How can a small protein grip a helical surface where greasy and aromatic side chains lie among charged and polar ones? It must cover the nonpolar patches closely without burying polar groups that have no partner. The target here was a homing endonuclease from Markadamsvirinae, or possibly one domain of it. All structures were computed, and every effect described comes from a model's assessment of the interface, not from experiment.

Target sequence: MSLYKVYILANRDLMKIPKRTKIGISMNPHDRIRTLNLDKIVYRGFEDLYVYGIYETHNPRDLEHAAHIYFKKYRCNLRGFEGCTEFFDIHPQLAERFLLNTGAKKIYDPNINLEVDV

Starting binder: MRERLRELLPSLSERGIDDLAKALEPFGPEMADFVFAPERREQPAFLIRVLISVGEAEGYDRTAESLSRVLARVEARERQ

Predicted structure:
């Protein structure tokens, strides 16, 4: 099993249009949450992104790539930073549905973890 | 799509190629290239299961049915 996890980033304000949902992989998703707060300048115009969910799978790189192909027609037209081509104008629930339908296991949900933070 | 699938999967019959091409239409040729790329020739089962699951969830019934048959053949070969 790979050390990489699949994760979804989403706008905190889900009424915002266009949606800016990122599908990515990381070895350390908890550190990735902290890094996102430090990288807000990199995502200028997306200021309120958060980790929507983290998922385990046997093949995170292949699953990520398949998701990017599947959602390709919804790709945001973003430029000027690393990972700018990995954002999609879809509700994060659609990205999550894709991952869960493939058998990926959700291992982090901010709604469940809100008890700890609140 | 069929010509690319013949290159990717030379052991399939023409009927098998035709059936697979029809099954993959909702996903497009880029997905077909990725799933059946030569580097995954030995272990294509994961991505085939991904497409079966998405097909079932999206109502692509012909796709899910055809890919399930492909998966069964792949898994039978792996047991040998």
């Amino acid at each position: 099993m790979s050390l990489y996890k699949v994760y979804i980033l989403a706008n905190r304000d889900l009424m915002k249009i266009p949606k800016r949902t990122k599908i990515g992989i990381s070895m350390n998703p908890h550190d990735r949450i902290r890094t996102l707060n430090l990288d807000k300048i990199v995502y200028r115009g997306f200021e309120d992104l958060y980790v929507y969910g983290i998922y385990e799978t046997h093949n995170p790189r292949d699953l990520e790539h398949a998701a990017h192909i599947y959602f390709k027609k919804y790709r945001c037209n973003l430029r000027g930073f690393e990972g700018c081509t990995e954002f999609f104008d879809i509700h994060p629930q659609l990205a999550e549905r894709f991952l869960l339908n493939t058998g990926a296991k959700k291992i982090y949900d901010p709604n469940i973890n809100l008890e700890v933070d609140v | 799509m069929r010509e690319r699938l013949r290159e990717l999967l030379p052991s399939l019959s023409e009927r098998g190629i035709d059936d697979l091409a029809k099954a993959l239409e909702p996903f497009g040729p880029e997905m077909a290239d990725f799933v059946f790329a030569p580097e995954r020739r030995e272990q294509p089962a994961f991505l085939i299961r991904v497409l079966i699951s998405v097909g079932e969830a999206e109502g692509y019934d012909r796709t899910a049915e055809s890919l399930s048959r492909v998966l069964a053949r792949v898994e039978a070969r792996e047991r040998q």

The site spanned two helical stretches of the target, one bearing Asp62, Leu63, His65, Ala66, Ile69 and Tyr70, the other Arg97, Phe98, Asn101 and Thr102. Each mutant of the binder was built on the best design so far, called the baseline, and compared with it.

The first mutant was Met31→Trp/Tyr60→Ile. The binder's Met31 had rested against the target's Ala66, Ile69 and Tyr70, while its loop residue Tyr60 only grazed Tyr70. This mutant was predicted to bind far worse, and no reliable placement on the target emerged. A rigid indole may not fit where flexible methionine did, but the two mutations could not be separated.

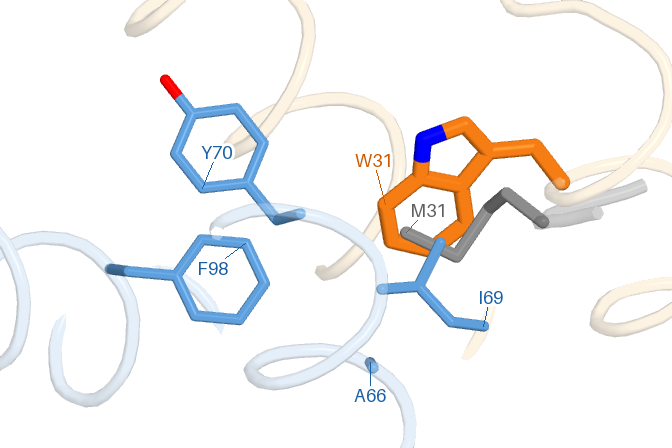
Met31→Trp near the target's Ala66, Ile69, Tyr70 and Phe98, with the old side chain gray, the new one orange and target residues blue. Dashes in these pictures mark polar contacts in a single prediction; the discussion ignores those that don't recur across predictions.

Phe27→Val shrank a side chain in the binder's second helix that had leaned on the target's Tyr70. Predicted binding improved, and this became the baseline. Valine reached both Ile69 and Tyr70. Farther away, the binder's Arg49 met the target's Thr102 and its Ser53 hydrogen-bonded to the backbone of Phe98, although some other contacts lapsed. The smaller side chain perhaps let the whole binder settle differently.

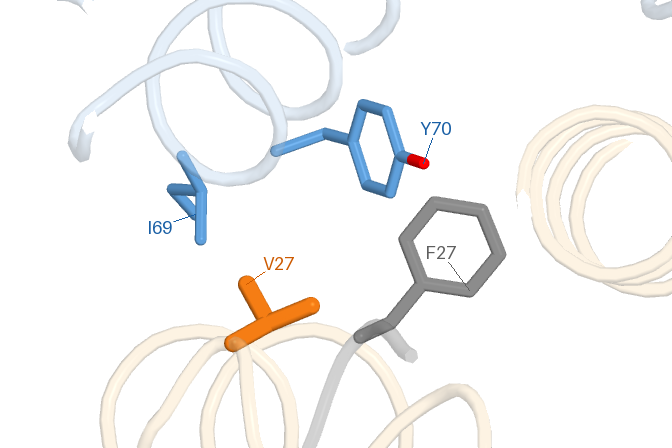
Phe27→Val beside the target's Ile69 and Tyr70, with the old binder superimposed on the new pose.

Phe46→His altered a ring in the binder's fifth helix that had covered the target's Asn59, Asp62 and Leu63. The mutant was predicted to bind far worse, with no dependable pose. Histidine is smaller and more polar, and probably made a poorer cover for Leu63.

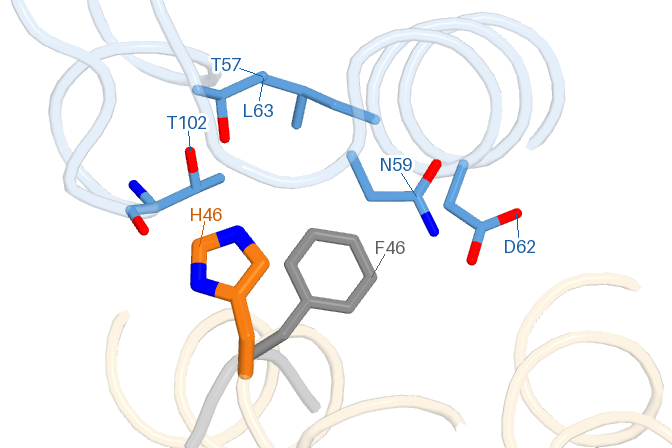
Phe46→His among the target's Thr57, Asn59, Asp62, Leu63 and Thr102.

Phe46→Glu put a carboxylate in place of the same ring. Again the prediction was for much worse binding, and the complex was left undefined. Beyond losing nonpolar surface, this would plausibly set one negative charge against another, the target's Asp62.

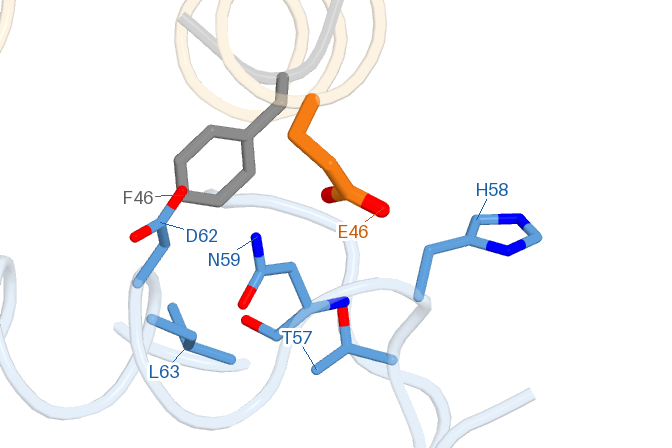
Phe46→Glu near the target's Thr57, His58, Asn59, Asp62 and Leu63.

Met31→Leu exchanged an unbranched side chain for a branched one in the binder's third helix, where methionine now touched the target's Ile69 and Tyr70. Conservative as it looked, it was predicted to bind far worse. Leucine kept Ile69 but missed Tyr70, and the binder's Val54 left the target's Phe98. Methionine's reach and flexibility seemed to matter beyond its greasiness.

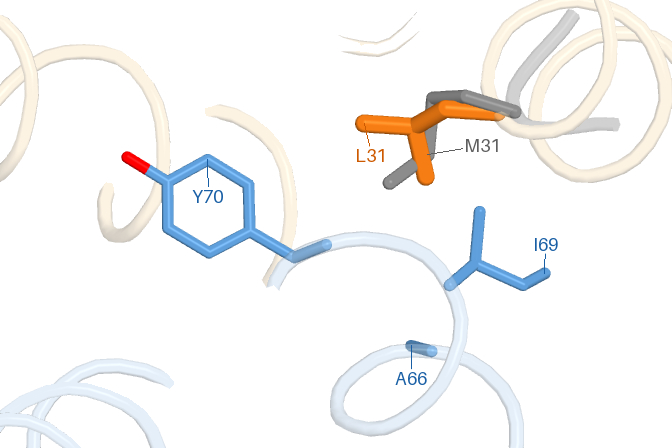
Met31→Leu beside the target's Ala66, Ile69 and Tyr70.

Phe46→Tyr added a hydroxyl to the ring lying on the target's Asn59, Asp62 and Leu63. Predicted binding fell sharply, and the binder could not be placed with confidence. Aromaticity alone was apparently insufficient: the hydroxyl may have lacked room or a partner, consistent with this spot disfavoring polar groups.

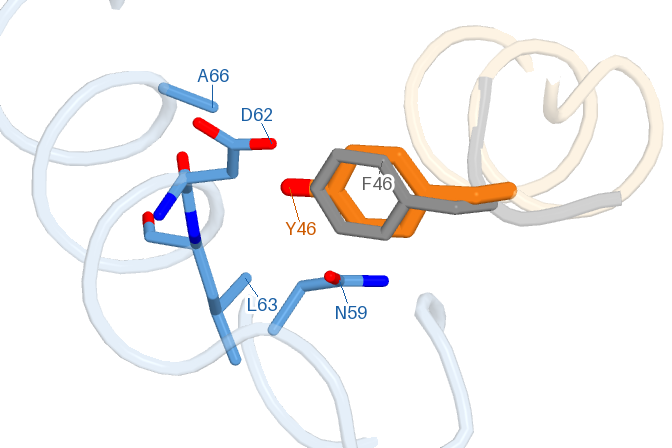
Phe46→Tyr near the target's Asn59, Asp62, Leu63 and Ala66.

In Glu30→Val/Ala57→Gly, the binder's Glu30 had lain against the target's Ile69 and formed a salt bridge with Lys72, while its Ala57 had touched Tyr70. The pair was predicted to bind far worse and gave no trustworthy pose. Valine cannot pair with a charge, and glycine both removes a methyl group and loosens helices, so either could have contributed.

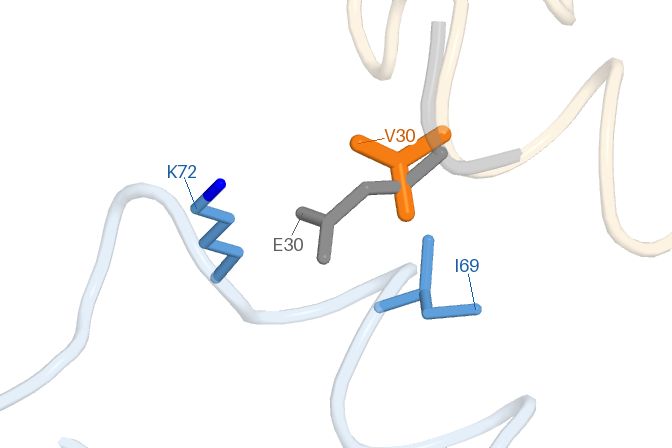
Glu30→Val beside the target's Ile69 and Lys72.

Phe34→Leu/Glu39→Trp replaced a ring in the binder's third helix that spanned the target's Asp62, His65, Ala66 and Ile69, along with a glutamate that had no steady target contact. Much worse binding was predicted, without a credible arrangement of the chains. Losing the broad ring was the more obvious suspect, though the new tryptophan could not be excluded.

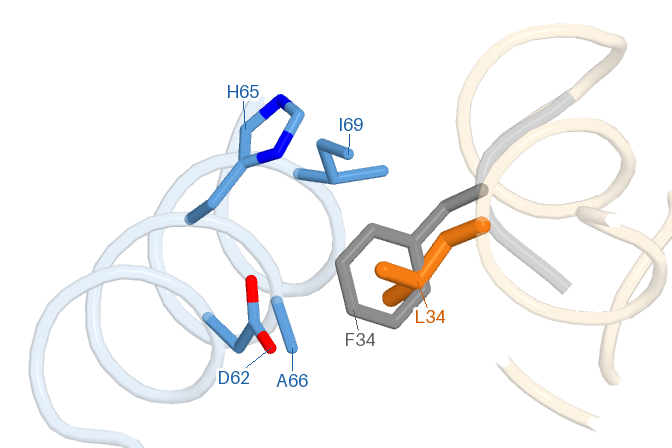
Phe34→Leu against the target's Asp62, His65, Ala66 and Ile69.

Glu30→Val was then made alone, changing the residue that met the target's Ile69 and Lys72. It too was predicted to bind far worse. Valine still touched Ile69, but the salt bridge was gone, and the binder's Val27 slipped off the target's Tyr70. Glutamate probably did two jobs, packing with its carbon chain and pairing with its charged tip.

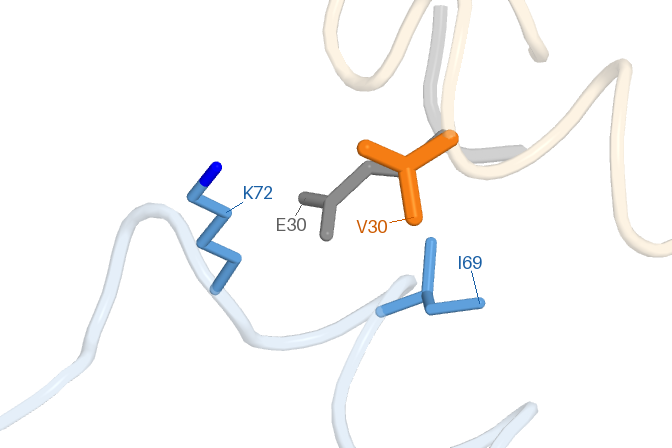
Glu30→Val, as a single mutation, next to the target's Ile69 and Lys72.

Phe34→Ala reduced the ring over the target's Asp62, His65, Ala66 and Ile69 to a methyl group. The predicted loss in binding was large, and no reliable pose remained. This isolated the position, suggesting that a broad side chain was needed to fill the space above the target's small Ala66.

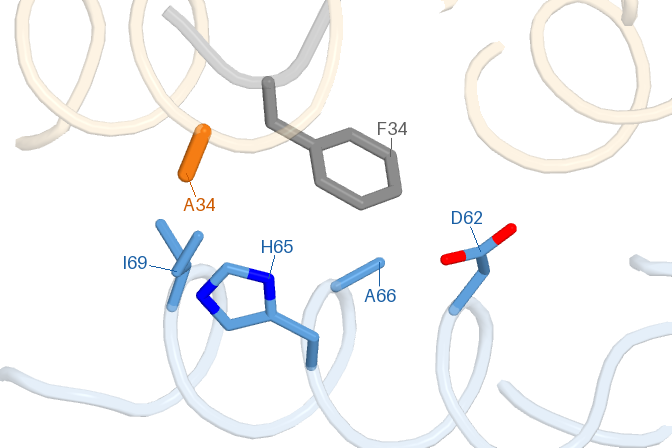
Phe34→Ala facing the target's Asp62, His65, Ala66 and Ile69.

Val50→Leu/Glu75→Gln changed a fifth-helix valine that touched the target's Ala66 and a sixth-helix glutamate with no lasting target contact. This mutant was predicted to bind better, and both mutations entered the baseline. Leucine kept Ala66 and extended to Phe98, while Gln75 stayed off the target. The binder's Phe46 and Ser53 both gained the target's Thr102, though its Val54 lost Phe98. Leucine's longer reach was the likelier cause, but it was not tested alone.

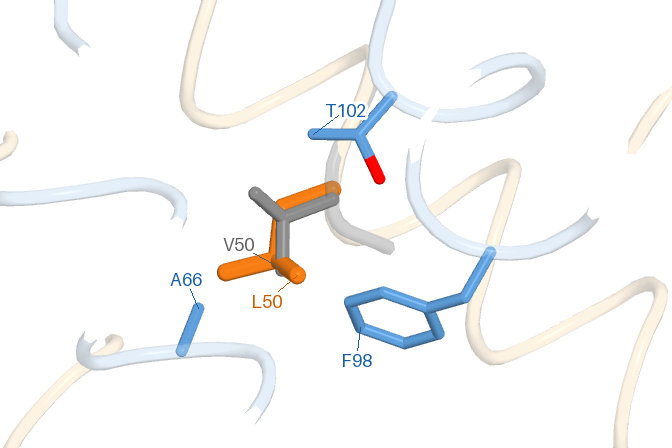
Val50→Leu among the target's Ala66, Phe98 and Thr102.

Glu56→Asp shortened a binder side chain that hydrogen-bonded to the target's Asn101. Predicted binding was essentially unchanged, so the baseline stood. Aspartate kept that bond and added a salt bridge to Arg97, but the binder's Phe46 and Ser53 lost Thr102. Gains and losses may have cancelled, and an exposed salt bridge is often worth little.

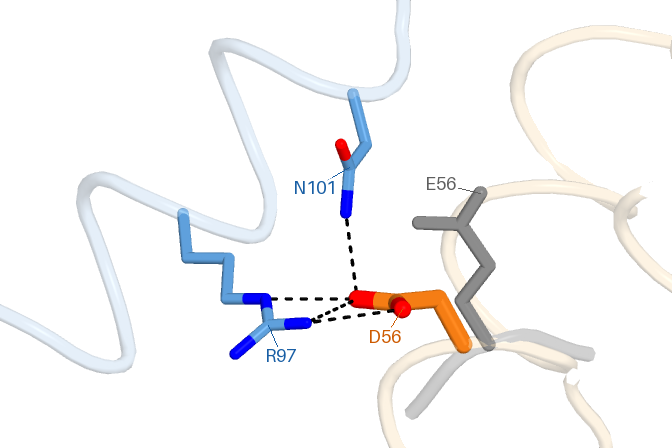
Glu56→Asp near the target's Arg97 and Asn101.

Ser53→Pro/Glu58→Ala removed two polar side chains from the binder's fifth helix. The serine had touched the target's Phe98 and Asn101 and hydrogen-bonded to Thr102 and the Phe98 backbone; the glutamate had hydrogen-bonded to Tyr70. The mutant was predicted to bind far worse. Proline merely brushed Tyr70, alanine made no steady contact, and packing shifted elsewhere. Proline may have distorted the helix, although the lost hydrogen bonds could also have mattered.

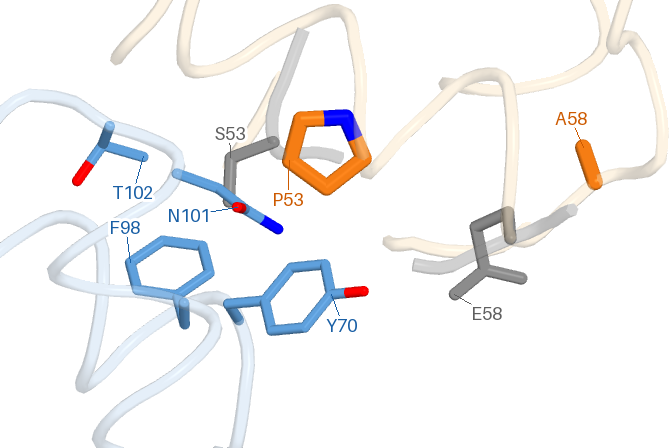
Ser53→Pro/Glu58→Ala with the target's Tyr70, Phe98, Asn101 and Thr102.

Val27→Phe/Phe46→Gln restored the original ring where valine touched the target's Ile69 and Tyr70, and replaced the ring lying on Asp62, Leu63 and Thr102. Binding was predicted to be far worse, with the pose unresolved. The reversal undid an earlier gain, and polar glutamine fitted the pattern at position 46, but their shares were unknown.

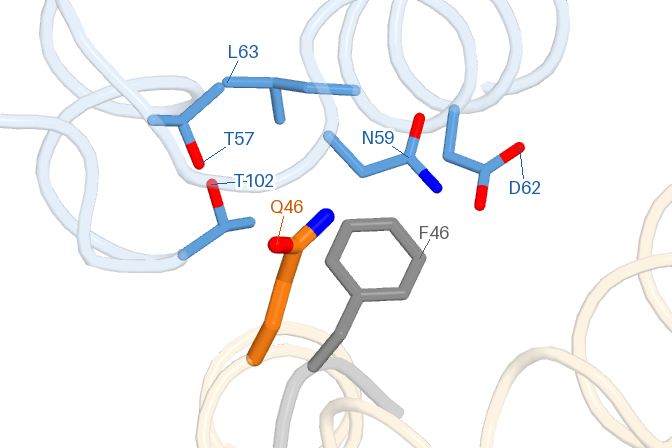
Phe46→Gln near the target's Thr57, Asn59, Asp62, Leu63 and Thr102.

Ser53→Phe placed a large ring where the binder's serine had met the target's Phe98, Asn101 and Thr102, partly through hydrogen bonds. It was predicted to bind better and became the baseline. The ring lay against Tyr70, Arg97, Phe98 and Asn101, bridging both helical stretches, while the binder's Leu50 traded Ala66 for Thr102. Burying this largely aromatic surface probably outweighed the lost hydrogen bonds, including that between the binder's Glu56 and the target's Asn101.

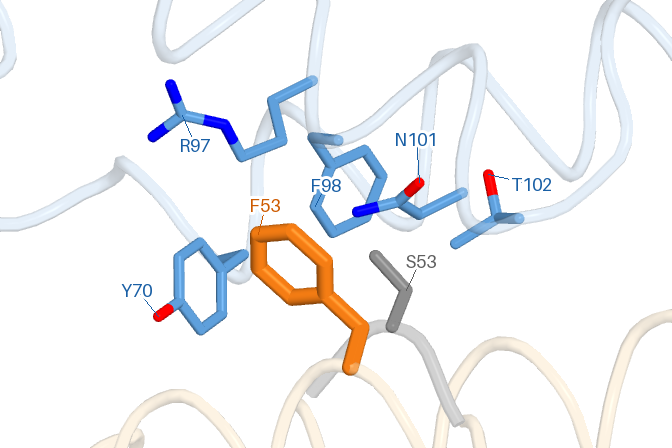
Ser53→Phe among the target's Tyr70, Arg97, Phe98, Asn101 and Thr102.

Met31→Ile/Arg40→His changed the methionine on the target's Ile69 and Tyr70 and the fourth-helix arginine that formed a salt bridge with Asp62. The pair was predicted to bind worse and was set aside. Isoleucine, like leucine, reached only Ile69, and histidine offered Asp62 a hydrogen bond in place of the charge pair. Either change could explain the decline.

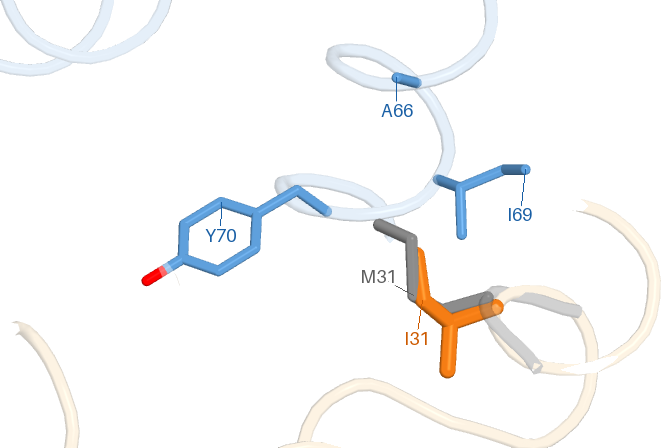
Met31→Ile beside the target's Ala66, Ile69 and Tyr70.

The best design overall carried Phe27→Val/Val50→Leu/Ser53→Phe/Glu75→Gln. It had a confidently modelled interface and was predicted to bind far better than the starting binder.

Final binder: MRERLRELLPSLSERGIDDLAKALEPVGPEMADFVFAPERREQPAFLIRLLIFVGEAEGYDRTAESLSRVLARVQARERQ

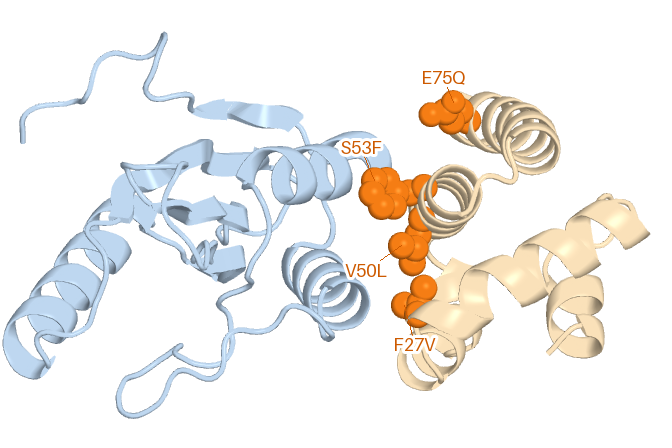
The final complex, with the target pale blue, the binder pale orange and side chains that differ from the start as orange spheres.

The predictions favored a closely fitted nonpolar core on the binder: Phe34 over the target's Ala66 and its neighbors, Phe46 on Leu63, flexible Met31 reaching Ile69 and Tyr70, and Phe53 between Tyr70 and Phe98. A small valine suited binder position 27, and leucine at 50 probably helped cover the target's Phe98 and Thr102. At the rim, they favored keeping the binder's Glu30 paired with the target's Lys72 and, less certainly, its Arg40 with Asp62. They argued against polar groups at binder position 46, shrinking 34, branching at 31, removing the charge at 30 and, tentatively, putting proline or glycine in the fifth helix.